Predicted effects of binder mutations on an L,D-transpeptidase catalytic domain

The target is the L,D-transpeptidase catalytic domain-containing protein from Caldilineaceae, and the sequence used here may be one domain of a longer chain. Enzymes of this family typically cross-link peptidoglycan in bacterial cell walls. The binder is a 68-residue helical miniprotein. Nothing here has been tested at the bench: the structures and the effects on binding are all computed.

Target sequence: MEKPPLPFSAPLVGPLIKRAPMSDIEKRTTAFLPTDEFLARLTPIEMPDEDRWIRVDLSEQVTIVYENGKAIRGFVISSGLPRTPTVTGEFRIRMKVRSQTMSGGSGASYYYLPNVQWVQYFYGEYAFHGTYWHSDFGRPKSRGCINMTNADAKWLFDWAGPVWDGKTTWFRSTPDNPGTLVIVHE

Starting binder sequence: QYTLDEWIDMMQDIQDYLLAGTPEGKRRAEELIDLAREAAKSPDSFNRTMGQLAVDAAKELKRILAAQ

Predicted complex (target, then binder):
């Protein structure tokens, strides 16, 4: 089994994170079909009355999507580090962005990540998005967002509401095009 | 600085003002774009990232409108 390539990082480029070739990144996936046994091991939660919804289990580092009461797909993800935890609660996707630059910090903590793809904000700074700069899925690594492979982030972006027209670079949820429910728990 | 909902509303306002195509709309849009540019210099990661997104989205819309 081939491991996903790590983001290329070299001292000559300083704090900027090198990334793997685009074709390799776009093919990587952590998707799996959850078994009843796997689902039984998750922290029990009240099942929402929703046709489609997204479950994020921080303790297991997975995102599981449900359709008509059935878990139809899981993804191994990477959520926030203990010092920058991913928020727990019940939310809805509020805004989607096809691609954007994410940057922050200062001095030694400065980071600059161009072309972060398939971004879905559900509360404050917290979002699902594609990830080309690391492959540490299965354990916390982020500053709070839910990191997925680019392929998996795209699948979720396409599956979840608000529904994308295939053209706009960013768009919000509306009552006529609502965001999918997201439940984040330990 | 600004919450996610405030950013969404601000970005929607910029879009609506630019699409109106009036001198007042353009002026109003530039006022908001200036706020986004200042946020893009913020030490706060979320506001920096969202400010840059708003500026980039406005630039792309202007490009599309100029090509019509």
């Amino acid at each position: 089994m081939e491991k996903p390539p790590l983001p290329f990082s070299a001292p000559l480029v300083g704090p900027l994170i090198k990334r793997a070739p685009m074709s390799d990144i776009e093919k990587r996936t952590t998707a799996f079909l959850p078994t009843d046994e796997f689902l039984a091991r998750l922290t029990p939660i009240e099942m929402p009355d929703e046709d489609r919804w997204i479950r994020v289990d921080l303790s297991e580092q997975v995102t599981i999507v449900y359709e008509n009461g059935k878990a139809i797909r899981g993804f191994v993800i990477s959520s926030g580090l203990p010092r920058t935890p991913t928020v727990t609660g019940e939310f809805r996707i509020r805004m989607k962005v096809r691609s954007q630059t994410m940057s922050g910090g200062s001095g030694a903590s400065y980071y600059y990540l161009p072309n972060v793809q398939w971004v879905q904000y559900f509360y404050g700074e917290y979002a699902f998005h594609g990830t080309y700069w690391h492959s540490d899925f299965g354990r916390p690594k982020s500053r709070g967002c839910i990191n997925m492979t680019n392929a998996d982030a795209k699948w979720l972006f396409d599956w979840a509401g608000p529904v994308w027209d295939g053209k706009t670079t960013w768009f919000r949820s509306t009552p006529d095009n609502p965001g999918t429910l997201v439940i984040v728990h330990e | 600085q600004y919450t996610l909902d405030e950013w969404i509303d601000m970005m929607q306002d910029i879009q609506d003002y630019l699409l109106a195509g009036t001198p007042e709309g353009k002026r109003r849009a530039e006022e908001l774009i200036d706020l986004a540019r200042e946020a893009a210099k913020s030490p706060d990661s979320f506001n920096r990232t969202m400010g840059q997104l708003a500026v980039d989205a406005a630039k792309e819309l202007k490009r599309i409108l100029a090509a019509q």

The site is mostly strand surface, with loops at its edge. One side of it is aromatic and basic, with target residues Arg94, Tyr121, Tyr123, Trp170 and Arg172 around Met95. The other side is more polar, running through Gln100, Met102, Ser103, Gly104 and Gly105 towards Tyr110 and Tyr111. Two binder helices cover it. Helix 1 places Leu4, Asp5, Ile8, Asp9 and Met11 over the aromatic, basic side. Helix 3 places Ser45, Phe46, Arg48, Thr49, Met50 and Leu53 across the polar stretch and back to Met95. This starting binder is the first working design.

The first mutant has phenylalanine in place of Asp13, on helix 1. Asp13 makes no steady contact with the target. The edit is predicted to impair binding severely, and the working design stays as it was. The model no longer places the binder with any confidence, so there are no new contacts to read. With no contact at Asp13 to lose, the interface does not explain the result.

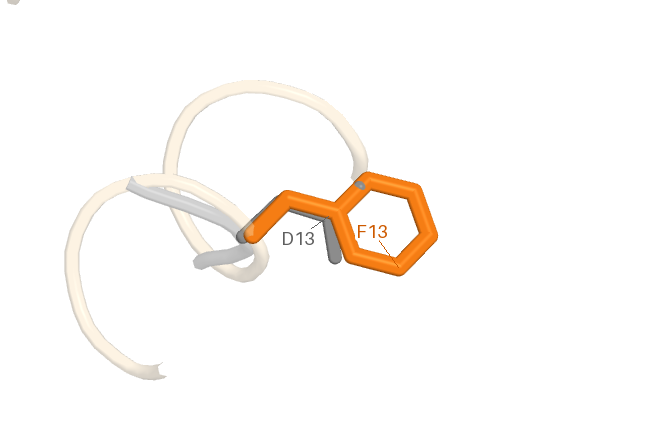
Close-up of phenylalanine (orange) in place of binder Asp13 (gray), drawn in the working design's pose, where no target residue (blue) is close enough to appear. Dashes in these pictures mark polar contacts in a single prediction; the text follows the consensus of the predictions, so the two can differ.

The next mutant carries two edits on helix 1: glutamine in place of Asp9 and arginine in place of Gln12. Asp9 forms a salt bridge with target Arg172, while Gln12 only grazes Trp170 and Arg172. Computed binding goes down by a large margin, and neither edit is kept. The binder's placement is again uncertain. A likely reason is charge, since the pair removes a negative group and adds a positive one near an arginine, but the two effects cannot be separated.

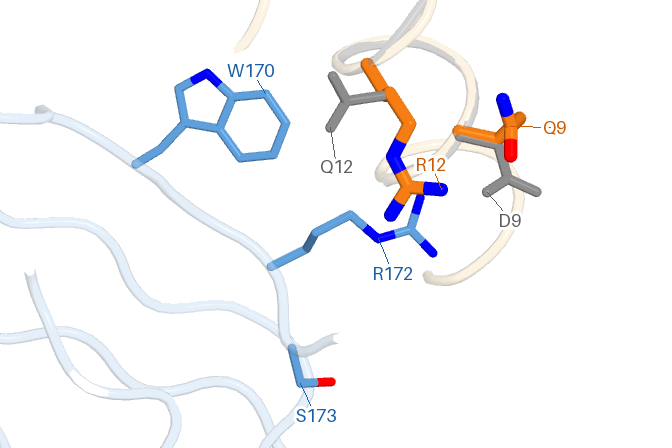
Close-up of glutamine in place of Asp9 and arginine in place of Gln12, drawn in the working design's pose with target residues Trp170, Arg172 and Ser173.

Another mutant has leucine in place of Ile8, in the middle of helix 1's contact face. Ile8 sits against target Arg94, Met95 and Arg172. The mutant is a poorer predicted binder, though not drastically so, and isoleucine stays. Leu8 keeps those three contacts and adds Trp170, but elsewhere Leu4 loses Tyr123 and Leu53 loses Gln100. The two side chains are equally greasy and equal in size, so the difference probably lies in their shape.

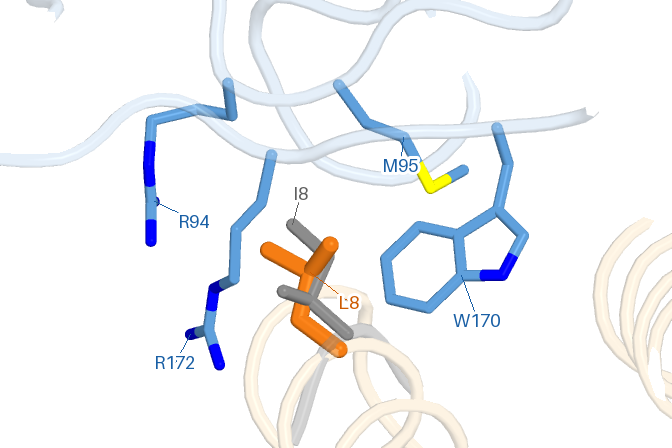
Close-up of leucine in place of Ile8, with target residues Arg94, Met95, Trp170 and Arg172.

Two edits on the same face come together next: glutamine in place of Ile8 and phenylalanine in place of Met11. Ile8 has the contacts just described, and Met11 rests on target Trp170. The pair is predicted to impair binding severely, so the working design is unchanged. No trustworthy arrangement at the site remains. Putting a polar group where Ile8 meets Met95 may be part of the cause, but the edit at Met11 could contribute as much.

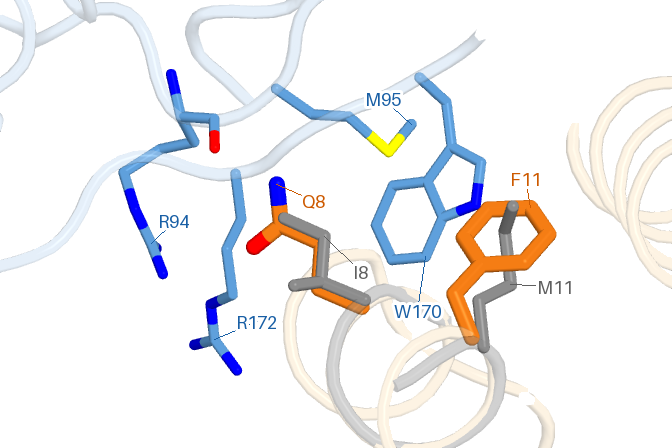
Close-up of glutamine in place of Ile8 and phenylalanine in place of Met11, drawn in the working design's pose with target residues Arg94, Met95, Trp170 and Arg172.

Further along helix 1, a mutant has leucine in place of Gln15, a residue with only a marginal contact to target Trp170. Computed binding goes down sharply, and glutamine is retained. The model loses confidence in where the binder sits. Leucine is close to glutamine in size but cannot hydrogen bond through its side chain, so the lost polarity may matter; so slight a contact does not account for so large an effect.

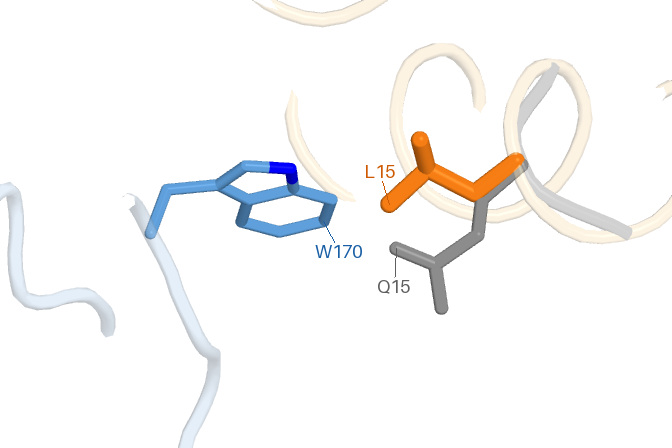
Close-up of leucine in place of Gln15, drawn in the working design's pose with target residue Trp170.

The same position is then given arginine in place of Gln15, starting from the same marginal contact with Trp170. This too is a far poorer predicted binder, and it is set aside. Once more the pose cannot be relied on. Arginine is polar, so polarity alone is not enough here; its added size and charge may be at fault, though the contacts do not show how.

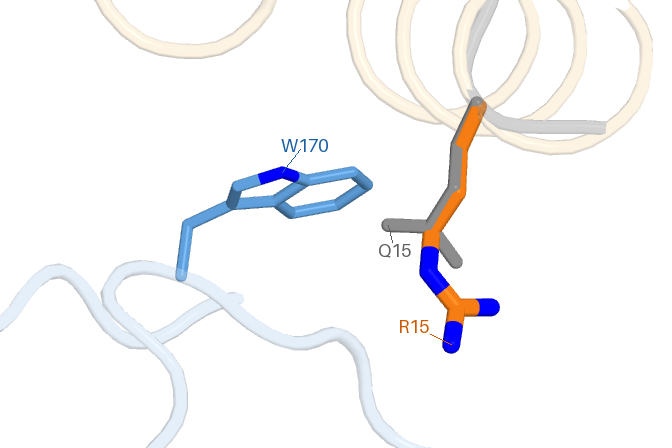
Close-up of arginine in place of Gln15, drawn in the working design's pose with target residue Trp170.

On helix 3, a mutant has glutamate in place of Arg48. The arginine lies against target Ser103 and Gly104, and its side chain hydrogen bonds to the backbone of Gly105. The edit is predicted to improve binding, and Glu48 enters the working design. Glu48 hydrogen bonds to Ser103 and Tyr110 and stays in contact with Ser103, while Ser45 now touches Tyr111. The smaller acidic side chain probably suits these hydroxyl groups.

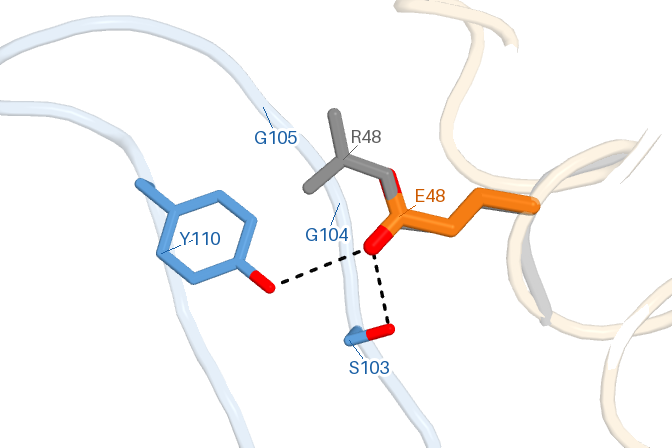
Close-up of glutamate in place of Arg48, with target residues Ser103, Gly104, Gly105 and Tyr110.

Two neighbouring edits follow on helix 3: glutamine in place of Asn47 and serine in place of Thr49. Asn47 has no steady target contact. Thr49 lies against Met102, and its side chain hydrogen bonds to the backbone of Ser103. Together they make a better predicted binder, and both are carried forward. Ser49 keeps the hydrogen bond but gives up Met102, Gln47 still touches nothing steadily, and Ser45 gains a hydrogen bond to Tyr111. That new bond may help, but the contacts do not say which edit brings it about.

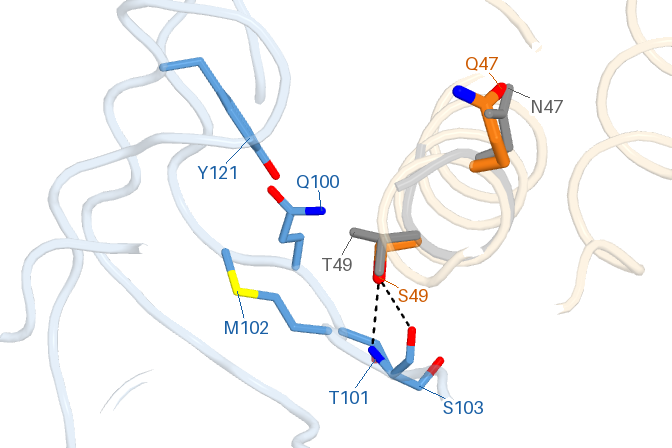
Close-up of serine in place of Thr49 and glutamine in place of Asn47, with target residues Gln100, Thr101, Met102, Ser103 and Tyr121.

The following mutant joins phenylalanine in place of Gln15 on helix 1 with lysine in place of Phe46 on helix 3. Gln15 still has its faint contact with Trp170, and Phe46 covers target Tyr121, Gly124 and Glu125. Computed binding falls a long way, and neither edit is adopted. The binder is not placed reliably. Lysine gives up the aromatic surface that meets Tyr121, a plausible cost, but the change at Gln15 could be responsible instead.

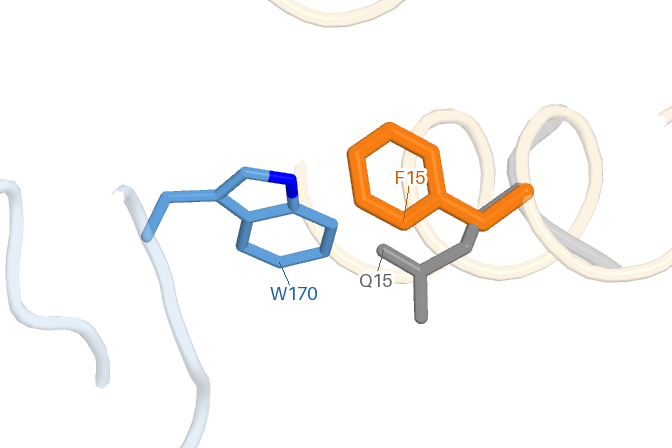
Close-up of phenylalanine in place of Gln15, drawn in the working design's pose with target residue Trp170.

One mutant puts threonine in place of Ser49, alone, with Gln47 left in place. Ser49 hydrogen bonds through its side chain to the backbone of Ser103. Predicted binding is about the same, so serine stays. Thr49 keeps that bond and touches Met102 again, and Gln12 gains a hydrogen bond and contact with Arg172. Both side chains carry a hydroxyl, which probably explains why they are interchangeable. It also suggests that the earlier gain did not come from serine alone.

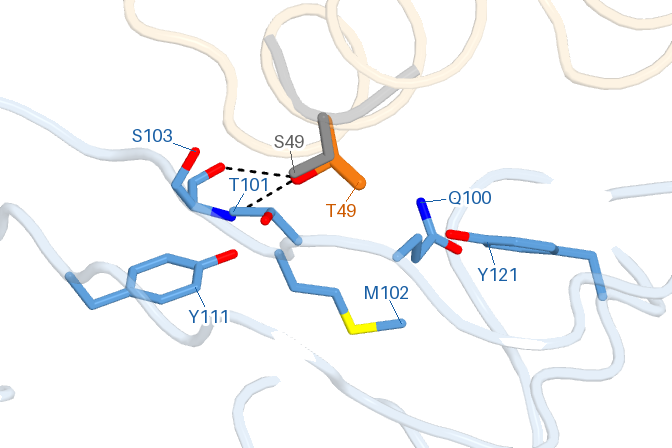
Close-up of threonine in place of Ser49, with target residues Gln100, Thr101, Met102, Ser103, Tyr111 and Tyr121.

A further mutant combines glutamate in place of Asp5 on helix 1 with glutamine in place of Glu48 on helix 3. Asp5 forms a salt bridge with target Arg94, and Glu48 hydrogen bonds to Ser103 and Tyr110. The pair is predicted to improve binding, and both edits join the working design. Glu5 keeps the salt bridge. Gln48 keeps Ser103, gives up Tyr110, and gains Gly104 and a side-chain hydrogen bond to the backbone of Gly105. Elsewhere, Gln12 now hydrogen bonds to Arg172 and Pro43 meets Gly105, while Asp9 loses its salt bridge with Arg172, Leu4 loses Arg94 and Ser45 loses Gly104. An uncharged amide probably suits this polar stretch, but the share due to each edit is unknown.

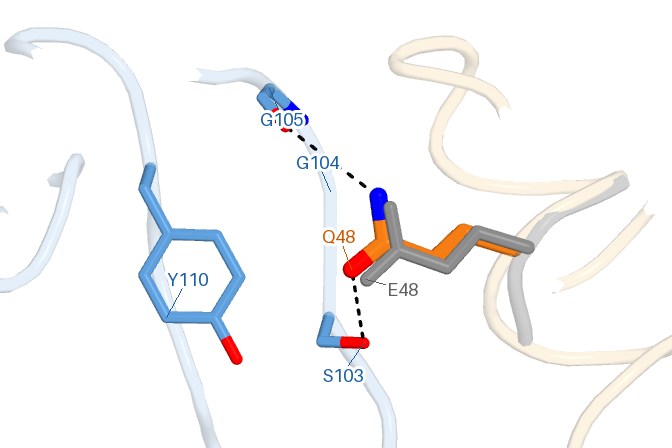
Close-up of glutamine in place of Glu48, with target residues Ser103, Gly104, Gly105 and Tyr110.

Next come phenylalanine in place of Met11 and lysine in place of Ser49. Met11 now touches both Met95 and Trp170, and Ser49 holds the backbone of Ser103. This mutant is a far poorer predicted binder, and the working design stands. No dependable pose survives. Lysine is much longer than serine and charged, which may not fit here, but the result cannot be assigned to either edit.

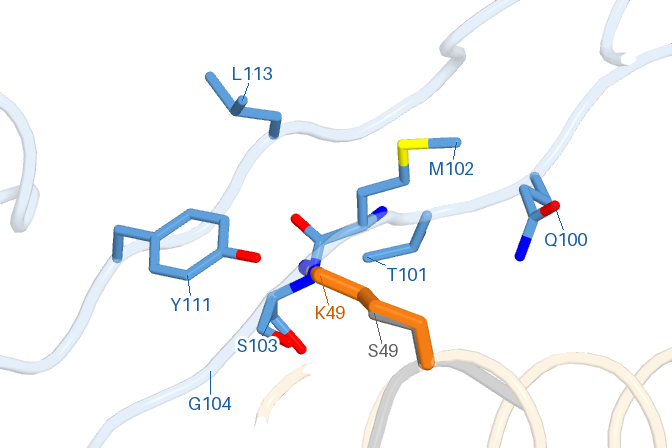
Close-up of lysine in place of Ser49, drawn in the working design's pose with target residues Gln100, Thr101, Met102, Ser103, Gly104, Tyr111 and Leu113.

Another pair places tryptophan in place of Ile8 and histidine in place of Ser49. Ile8 lies against Arg94, Met95 and Arg172, and Ser49 makes its usual hydrogen bond. The pair is predicted to impair binding severely and is dropped. The model cannot settle the binder on the site. Both new side chains are considerably larger than the old ones, so crowding is a reasonable guess, at one position or both.

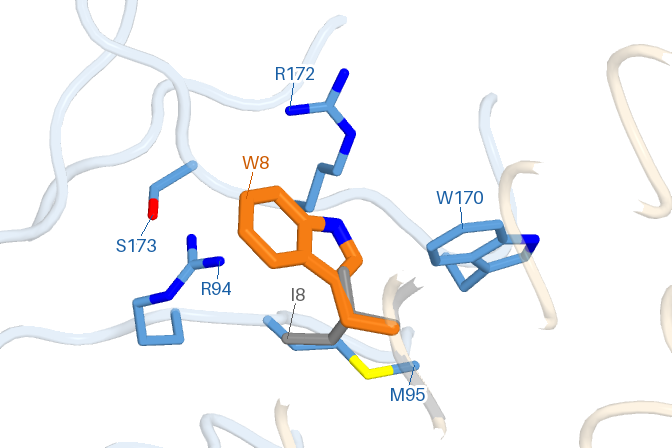
Close-up of tryptophan in place of Ile8, drawn in the working design's pose with target residues Arg94, Met95, Trp170, Arg172 and Ser173.

Aspartate in place of Ile8 is then paired with phenylalanine in place of Ala57 on helix 3. Ile8 has the same three contacts, and Ala57 just reaches Trp170. Computed binding drops heavily, and the working design is kept. Its placement on the target is lost. Aspartate could in principle attract the nearby arginines, but it gives up the greasy contact with Met95; the bulkier residue at position 57 may also contribute.

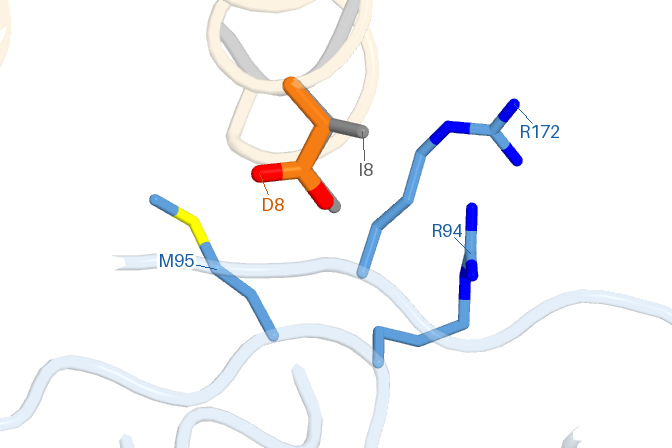
Close-up of aspartate in place of Ile8, drawn in the working design's pose with target residues Arg94, Met95 and Arg172.

The mutant after that has a single edit, tryptophan in place of Met50 on helix 3. Met50 fits against target Met95 and Tyr121. It is a much poorer predicted binder, and methionine remains. No confident arrangement is left to examine. Tryptophan is greasy too, so its larger, rigid ring system is the likelier problem.

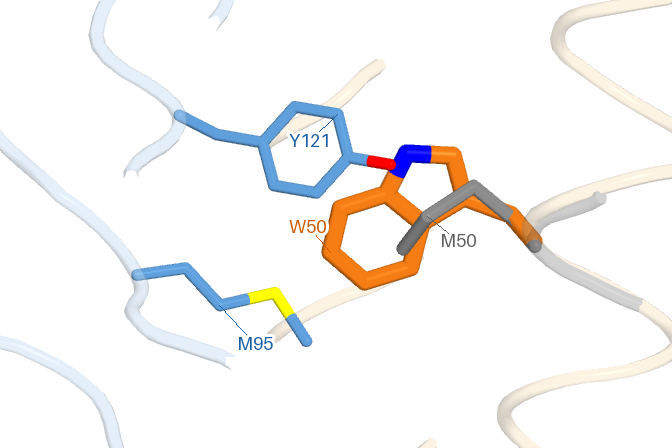
Close-up of tryptophan in place of Met50, drawn in the working design's pose with target residues Met95 and Tyr121.

The best design overall is therefore the one that carries Glu5, Gln47, Gln48 and Ser49. It is predicted to bind far better than the starting binder, with a confidently modelled interface.

Final binder sequence: QYTLEEWIDMMQDIQDYLLAGTPEGKRRAEELIDLAREAAKSPDSFQQSMGQLAVDAAKELKRILAAQ

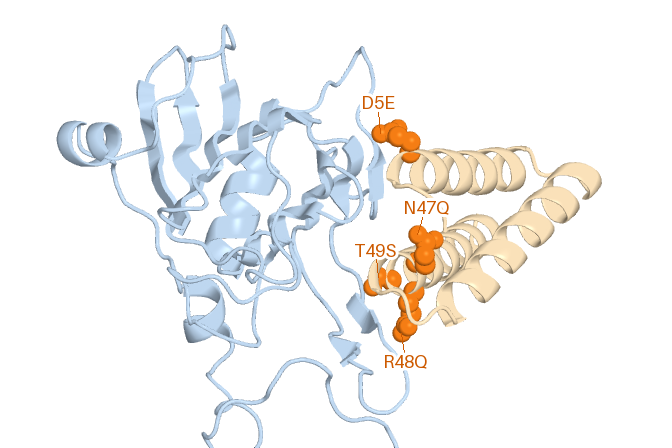
The whole final complex, with the target in pale blue, the binder in pale orange and the side chains that differ from the start as orange spheres.

On helix 1, the predictions favor a greasy centre with polar and acidic residues around it. Ile8 belongs against Arg94, Met95 and Arg172: even leucine alone is poorer, and the polar, acidic and bulky replacements all fail, though each came with a second edit. Leu4 on the tyrosines and Met11 on Met95 and Trp170 complete the greasy contacts; phenylalanine at position 11 was tried only in company. An acid at position 5 pairs with Arg94, and Gln12 serves Arg172. Gln15 is best left alone, since leucine and arginine each fail there without any other edit, and so is Asp13, despite its lack of contact.

On helix 3, the predictions favor compact, polar side chains facing Ser103 to Gly105. Glutamate at position 48 improves on arginine, and glutamine does well there too, though its gain came alongside Glu5. Position 49 wants a small hydroxyl residue, serine or threonine; lysine and histidine look unpromising but were never tested alone. Met50 should stay, as tryptophan alone is far poorer, while Phe46 and Leu53 supply greasy contact at either end of the helix. The main things to avoid are added bulk at the tightly held positions and charge or polarity in place of Ile8.